# Nanobody design against a UBC core domain-containing protein from Cyperoideae

Target sequence: MSAYARRRLKQDFLELEKNPSSRIFGVLRNNDLMIWDVIICGPKDTPWEEGIFQLSLEFSEDYPHAPPIAKFISRMFHPNVFEDGTVCLDILLYNNCWTPAWSSYSLLIAIQSILCDPFIHSAANFEAAKLFDTDRRAYNRRVFEIVELSWNSEDLPFN

Starting nanobody, numbered sequentially along the chain: EVQLVESGGGLVQPGGSLTLSCAASGFTVSDNIMAWYRQAPGKKRELVAGIGQSGRTFYMDSVKGRFTISRDNAKNSVYLQMNSLRAEDTAVYYCATPFFASSGSRPVGGGFTLWGQGTLVTVSS

All structures and binding effects described here come from computational prediction, not from measurement.

## Round 1

The binder receives Gln53Pro in CDR2, with Ala101Pro and Gly111Asp in CDR3. Gln53 makes a backbone hydrogen bond to target Glu50, Ala101 rests on target Phe25, and Gly111 grazes target Phe158.

Predicted affinity is lower, so the starting design remains the current lead. Pro53 meets Glu50 without the hydrogen bond, probably because proline has no amide hydrogen, and Pro101 hardly reaches Phe25.

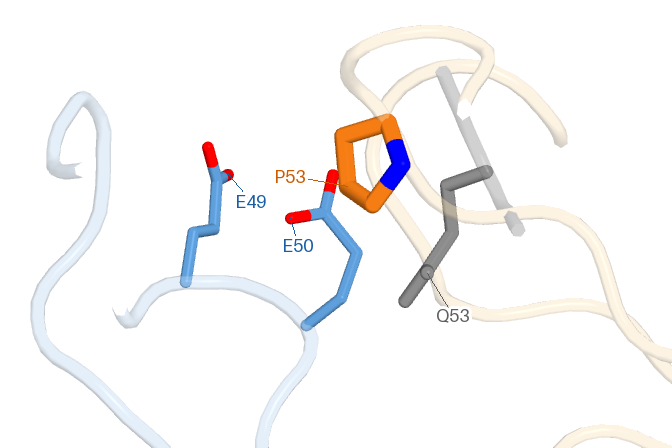
Gln53Pro, with the old side chain gray, the new one orange, and target Glu49 and Glu50 blue. Only one of the repeated predictions is pictured each time, with dashes for its possible hydrogen bonds; a bond that most other predictions lack is treated as absent in the text.

## Round 2

Ile51Leu is paired with Ala101Val. Binder Ile51 only brushes target Trp151, while Ala101 lies against target Phe25.

Predicted affinity is higher, and this becomes the current lead. Both positions keep their contacts. Elsewhere, binder Lys44 gains a salt bridge to target Glu154, and binder Thr113 and Trp115 settle against target Leu156. Valine may cover Phe25 better, though neither replacement is tested alone.

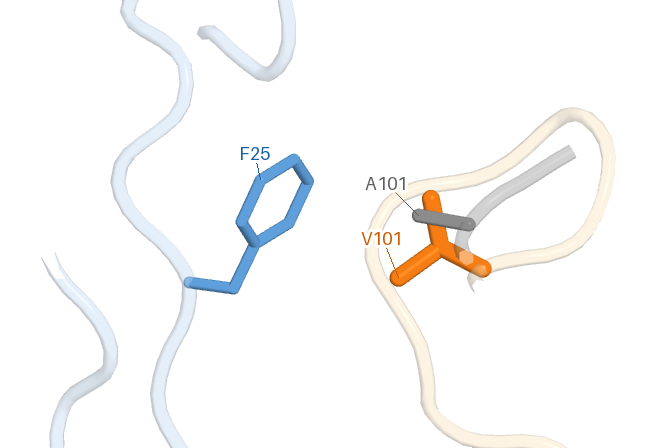
Ala101Val beside target Phe25.

## Round 3

Gly52Tyr and Gln53His alter adjacent CDR2 residues. Binder Gly52 lightly touches target Glu50 and Trp151, and the Gln53 backbone bonds to that glutamate.

The calculation strongly disfavors the pair. No reliable binding arrangement emerges, possibly because a tyrosine ring cannot fit where glycine sits.

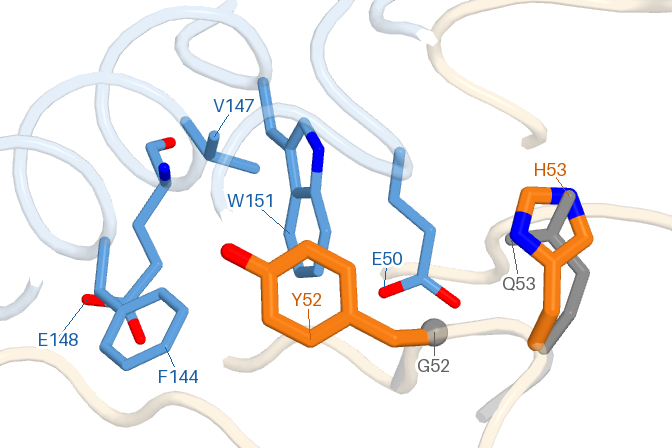
Gly52Tyr and Gln53His laid onto the lead's pose, near target Glu50, Phe144 and Trp151.

## Round 4

The replacements are Arg56Tyr and Gly111Ala. Binder Arg56, in CDR2, forms a salt bridge with target Glu50 and leans on target Phe144; Gly111 skims target Phe158.

Predicted affinity is much lower. Tyr56 instead hydrogen-bonds to target Glu148 and contacts target Trp151, while Ala111 stays peripheral. Losing the charge pair is the likely cost.

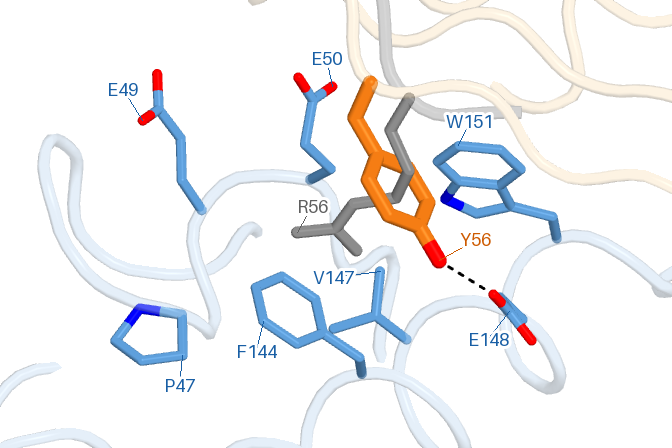
Arg56Tyr among target Glu50, Phe144, Glu148 and Trp151.

## Round 5

Gln53Ser comes with Gly110Asp. Binder Gln53 holds target Glu50 through its backbone, and Gly110 in CDR3 just reaches target Phe158.

Predicted affinity is essentially unchanged, and the current lead stays. Ser53 keeps the backbone bond and adds a side-chain bond to Glu50, while Asp110 grazes target Asn159. The backbone bond may matter more here than the glutamine side chain.

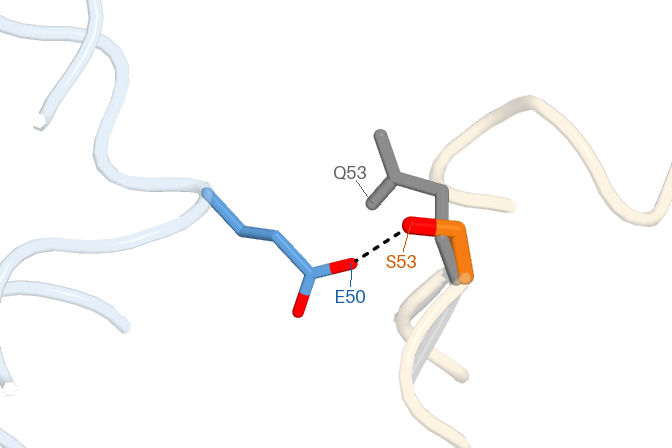
Gln53Ser next to target Glu50.

## Round 6

CDR2 takes Gly50Pro and Thr57Ile. Binder Gly50 has marginal contact with target Trp151, as Thr57 does with target Glu148.

The pair is predicted to impair binding severely. Pro50 presses on Trp151, binder Leu47 loses its contact with that ring, and Ile57 has no stable partner. Proline may disturb the surface that cradles the tryptophan.

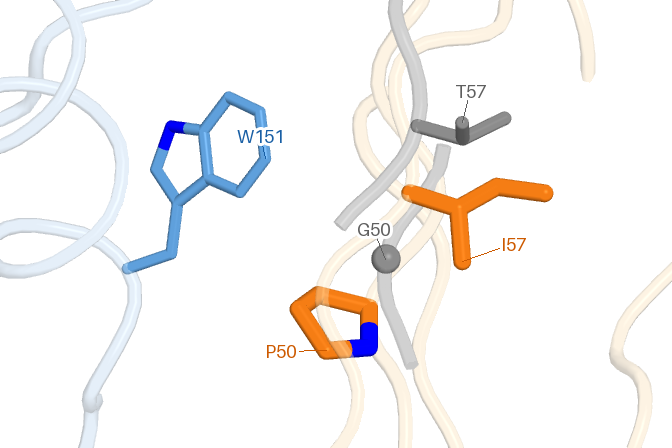
Gly50Pro and Thr57Ile with target Trp151.

## Round 7

Gly52Val is combined with Phe112Leu. Binder Gly52 sits at the edge of target Glu50 and Trp151, while Phe112 in CDR3 lies against target Phe25, Ile39, Pro157 and Phe158.

Predicted affinity falls sharply. The complex cannot be modelled with confidence, so crowding at binder position 52 and loss of aromatic packing both remain possible causes.

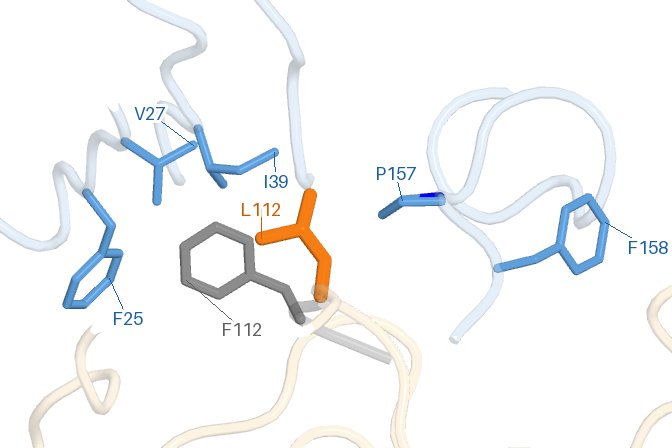
Phe112Leu amid target Phe25, Ile39, Pro157 and Phe158.

## Round 8

This round brings Thr57Ile, Phe58Lys and Arg106Pro. In CDR2, Thr57 brushes target Glu148 and Phe58 rests against it; Arg106 in CDR3 has no lasting target contact.

The calculation favors the set, which becomes the current lead. Lys58 lies along target Glu148 and Trp151, and binder Arg56 also reaches Trp151, although binder Lys44 loses its salt bridge. Ile57 and Pro106 add no contacts. Lysine may suit the acidic surroundings and proline may stiffen CDR3, but their contributions cannot be separated.

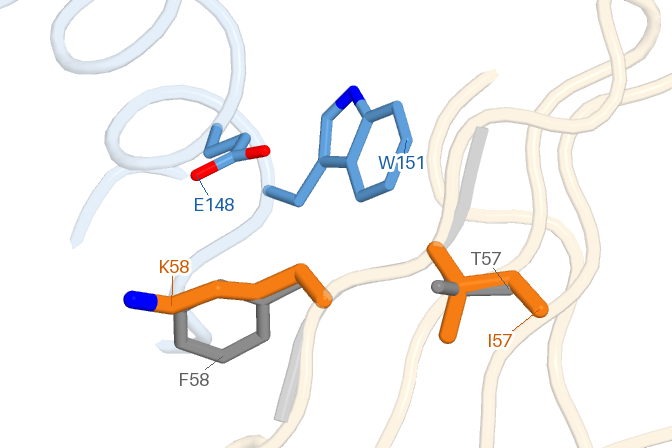
Phe58Lys and Thr57Ile near target Glu148 and Trp151.

## Round 9

Gln53Arg and Ser54Tyr change two binder residues whose backbones bond to target Glu50. Ser54 also bonds to it through its hydroxyl.

Predicted affinity is lower. Arg53 keeps its backbone bond and gains a salt bridge to Glu50, but Tyr54 merely rests on target Glu49 and Glu50. Losing both serine bonds probably outweighs the new charge pair.

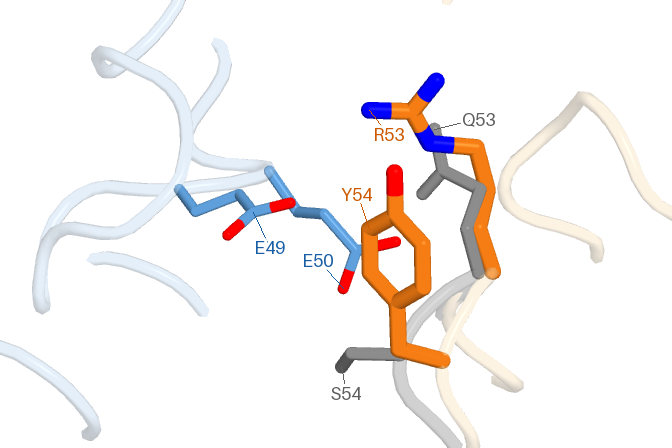
Ser54Tyr and Gln53Arg beside target Glu49 and Glu50.

## Round 10

The binder receives Leu51Tyr and Ser54Arg. Leu51 grazes target Trp151, and Ser54 hydrogen-bonds to target Glu50.

These replacements are predicted to impair binding. Tyr51 remains marginal. Arg54 keeps the backbone bond and forms salt bridges with target Asp45 and Glu49, yet packing is lost between binder Gln53 and Glu50, and between binder Arg56 and Trp151. The small hydroxyl again seems a better fit than added charge.

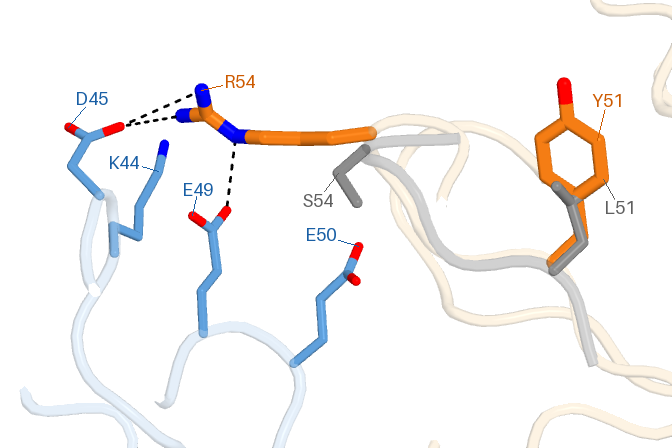
Ser54Arg and Leu51Tyr with target Asp45, Glu49 and Glu50.

## Round 11

Ile57Thr, a reversion, joins Val101Pro and Thr113Val. Binder Val101 sits on target Phe25, while Ile57 skims target Glu148 and Thr113 skims target Leu156 and Pro157.

The calculation disfavors the combination. Pro101 retains Phe25, Val113 settles on Leu156, and binder Pro98 meets target Ile52, while binder Gln53 loses its packing against target Glu50. These contacts do not clearly explain the result.

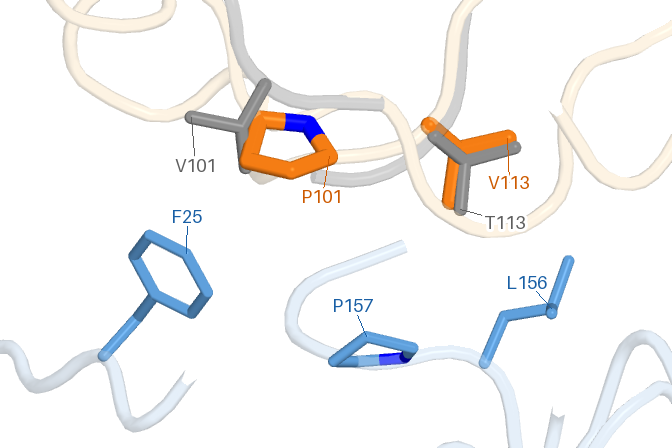
Thr113Val and Val101Pro with target Phe25, Leu156 and Pro157.

## Round 12

Ile33Val and Leu51Ser shorten two binder side chains. Ile33 in CDR1 contacts target Glu50, Ile52 and Trp151, whereas Leu51 hardly touches Trp151.

Predicted affinity is about the same, so the current lead is kept. Val33 loses Ile52, but binder Leu47 reaches target Asn152 and binder Arg56 bonds to the backbone of target Glu49. These gains may offset the smaller side chain.

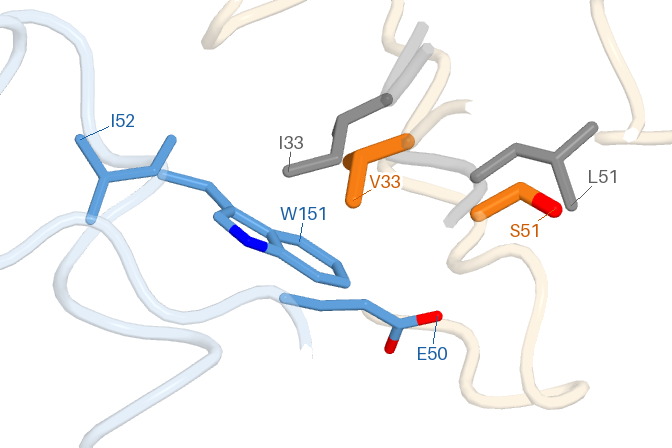
Ile33Val and Leu51Ser near target Glu50, Ile52 and Trp151.

## Round 13

Gly52Leu accompanies Phe112Arg. Binder Gly52 borders target Glu50 and Trp151, and Phe112 covers target Phe25, Ile39 and Phe158.

The pair is strongly disfavored by the calculation, which finds no dependable pose. Arginine is a poor match for a nonpolar patch, but every variant that enlarges Gly52 has this same outcome, suggesting a lack of room there.

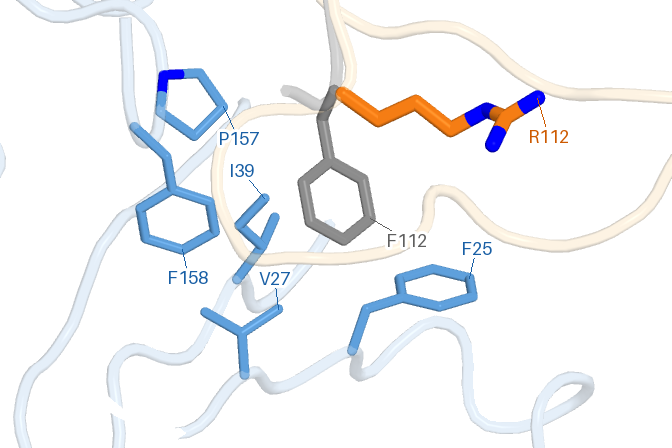
Phe112Arg laid onto the lead's pose, by target Phe25, Ile39 and Phe158.

## Round 14

The replacements are Ser54Ala and Pro98Tyr. Binder Ser54 bonds to target Glu50, and Pro98 in CDR3 lightly contacts target Ile52, Leu156 and Pro157.

Predicted affinity is far lower, and the binder shifts. Ala54 lacks the hydroxyl bond, while Tyr98 lies against target Ile52 and Trp151 and bonds to the latter's backbone. Binder Phe99 leaves target Phe25, Ile39 and Cys41, with binder Phe100 partly taking over. The bulky tyrosine may push CDR3 out of place.

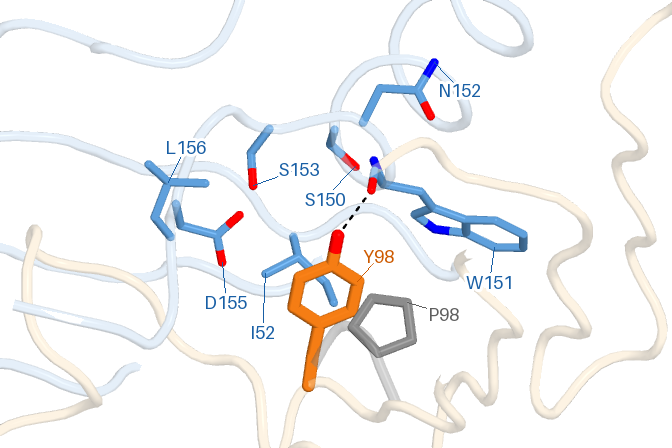
Pro98Tyr among target Ile52, Trp151 and Leu156.

## Round 15

Ile33Asp is tried with Phe99Val. Binder Ile33 touches target Glu50, Ile52 and Trp151; Phe99 nestles among target Phe25, Ile39, Cys41 and Ile52.

The changes are predicted to impair binding. Asp33 puts a negative charge near Glu50, whose salt bridge passes from binder Arg56 to Lys58, and Val99 no longer reaches Cys41. Repulsion and reduced hydrophobic coverage could both contribute.

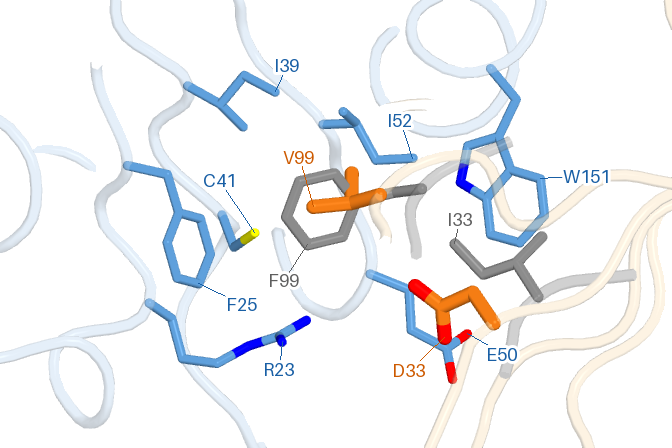
Phe99Val and Ile33Asp with target Phe25, Ile39, Cys41, Glu50 and Trp151.

## Round 16

CDR3 takes Pro98Glu and Phe99His. Pro98 brushes target Ile52, Leu156 and Pro157, and Phe99 covers the hydrophobic patch around target Ile39.

Predicted affinity drops steeply. In a shifted pose, Glu98 forms a salt bridge with target Arg23, but His99 makes no consistent contact. Histidine is plausibly too polar for the patch, and removing proline may loosen the loop.

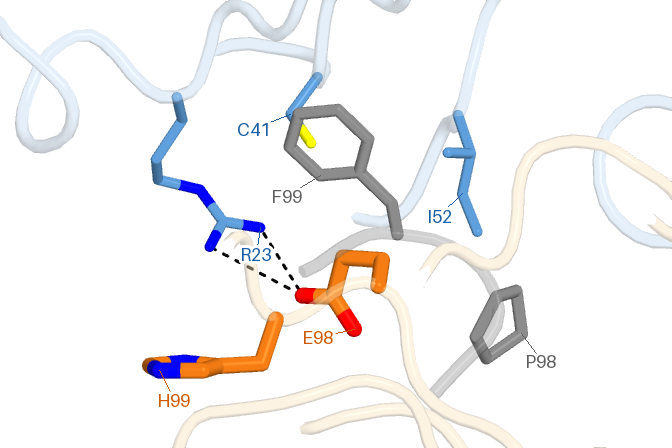
Phe99His and Pro98Glu near target Arg23, Cys41 and Ile52, with the old binder laid onto the new pose.

## Round 17

Gln53Pro, Phe99Pro and Thr113Val enter together. Binder Gln53 bonds to target Glu50, Phe99 occupies the patch around target Ile39, and Thr113 grazes target Leu156 and Pro157.

The calculation heavily disfavors this set. Pro53 loses the backbone bond, Pro99 loses Ile39, and binder Trp115 leaves Leu156, which Val113 only skims. A polar anchor and a hydrophobic one appear to suffer at once.

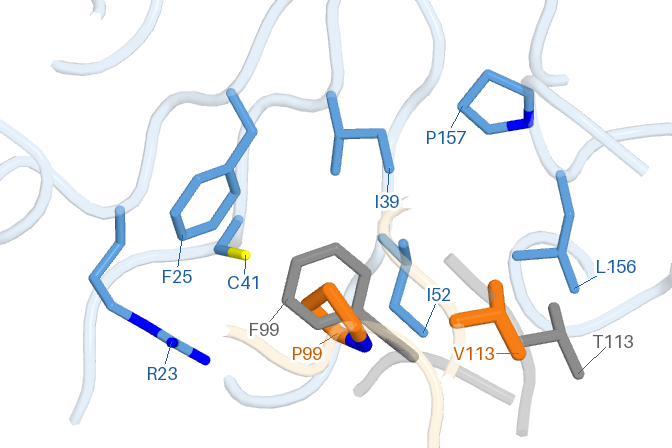
Phe99Pro and Thr113Val with target Phe25, Ile39, Cys41, Ile52 and Leu156.

## Round 18

The binder receives Ser54Tyr, Arg56Ser and Gly104Met. Ser54 hydrogen-bonds to target Glu50, while Arg56 pairs with its charge and lies across target Val147, Glu148 and Trp151. Gly104 in CDR3 brushes target Pro20 and Phe25.

Predicted affinity is much lower. Tyr54 rests on target Glu49 and Glu50 without bonding, Ser56 scarcely reaches the target, and Met104 finds no stable partner. Dismantling the polar network around Glu50 is the likely cause.

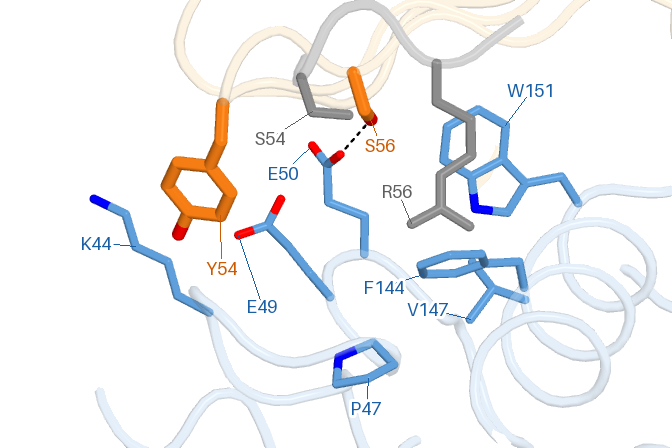
Arg56Ser and Ser54Tyr near target Glu49, Glu50, Val147 and Trp151.

## What the predictions favor

The best design is the lead from round 8, carrying Ile51Leu, Thr57Ile, Phe58Lys, Ala101Val and Arg106Pro. Its interface is modelled with confidence, and its predicted affinity is far higher than that of the starting nanobody.

Final sequence: EVQLVESGGGLVQPGGSLTLSCAASGFTVSDNIMAWYRQAPGKKRELVAGLGQSGRIKYMDSVKGRFTISRDNAKNSVYLQMNSLRAEDTAVYYCATPFFVSSGSPPVGGGFTLWGQGTLVTVSS

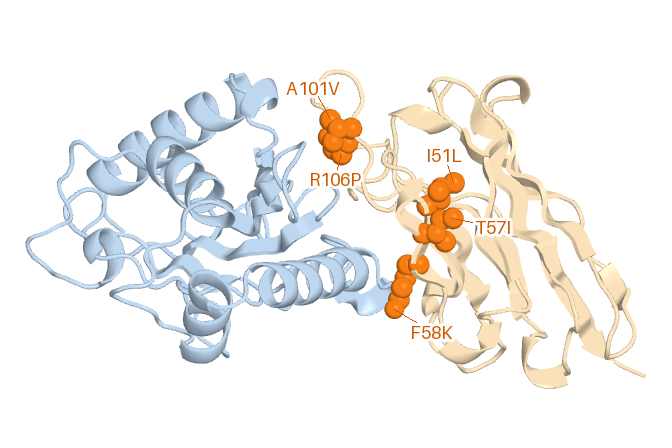
The whole complex, with the target pale blue, the binder pale orange and side chains that differ from the start as orange spheres.

Around target Glu50, the predictions favor a binder with a backbone hydrogen-bond donor at 53, serine at 54 and arginine at 56. Target Trp151 is best surrounded by an aliphatic residue at binder position 33, framework Tyr37 and Leu47, and the long side chains of Arg56 and Lys58. The hydrophobic patch around target Phe25 and Ile39 favors phenylalanines at binder positions 99 and 112, with a small nonpolar residue such as valine at 101.

Although the replacements come in groups, the predictions argue against enlarging binder Gly52, placing proline at 50 or 53, replacing Pro98 with a bulky or charged residue, or putting an acid at 33 or polar side chains at 99 and 112. They also disfavor gaining salt bridges at the expense of existing hydrogen bonds to target Glu50.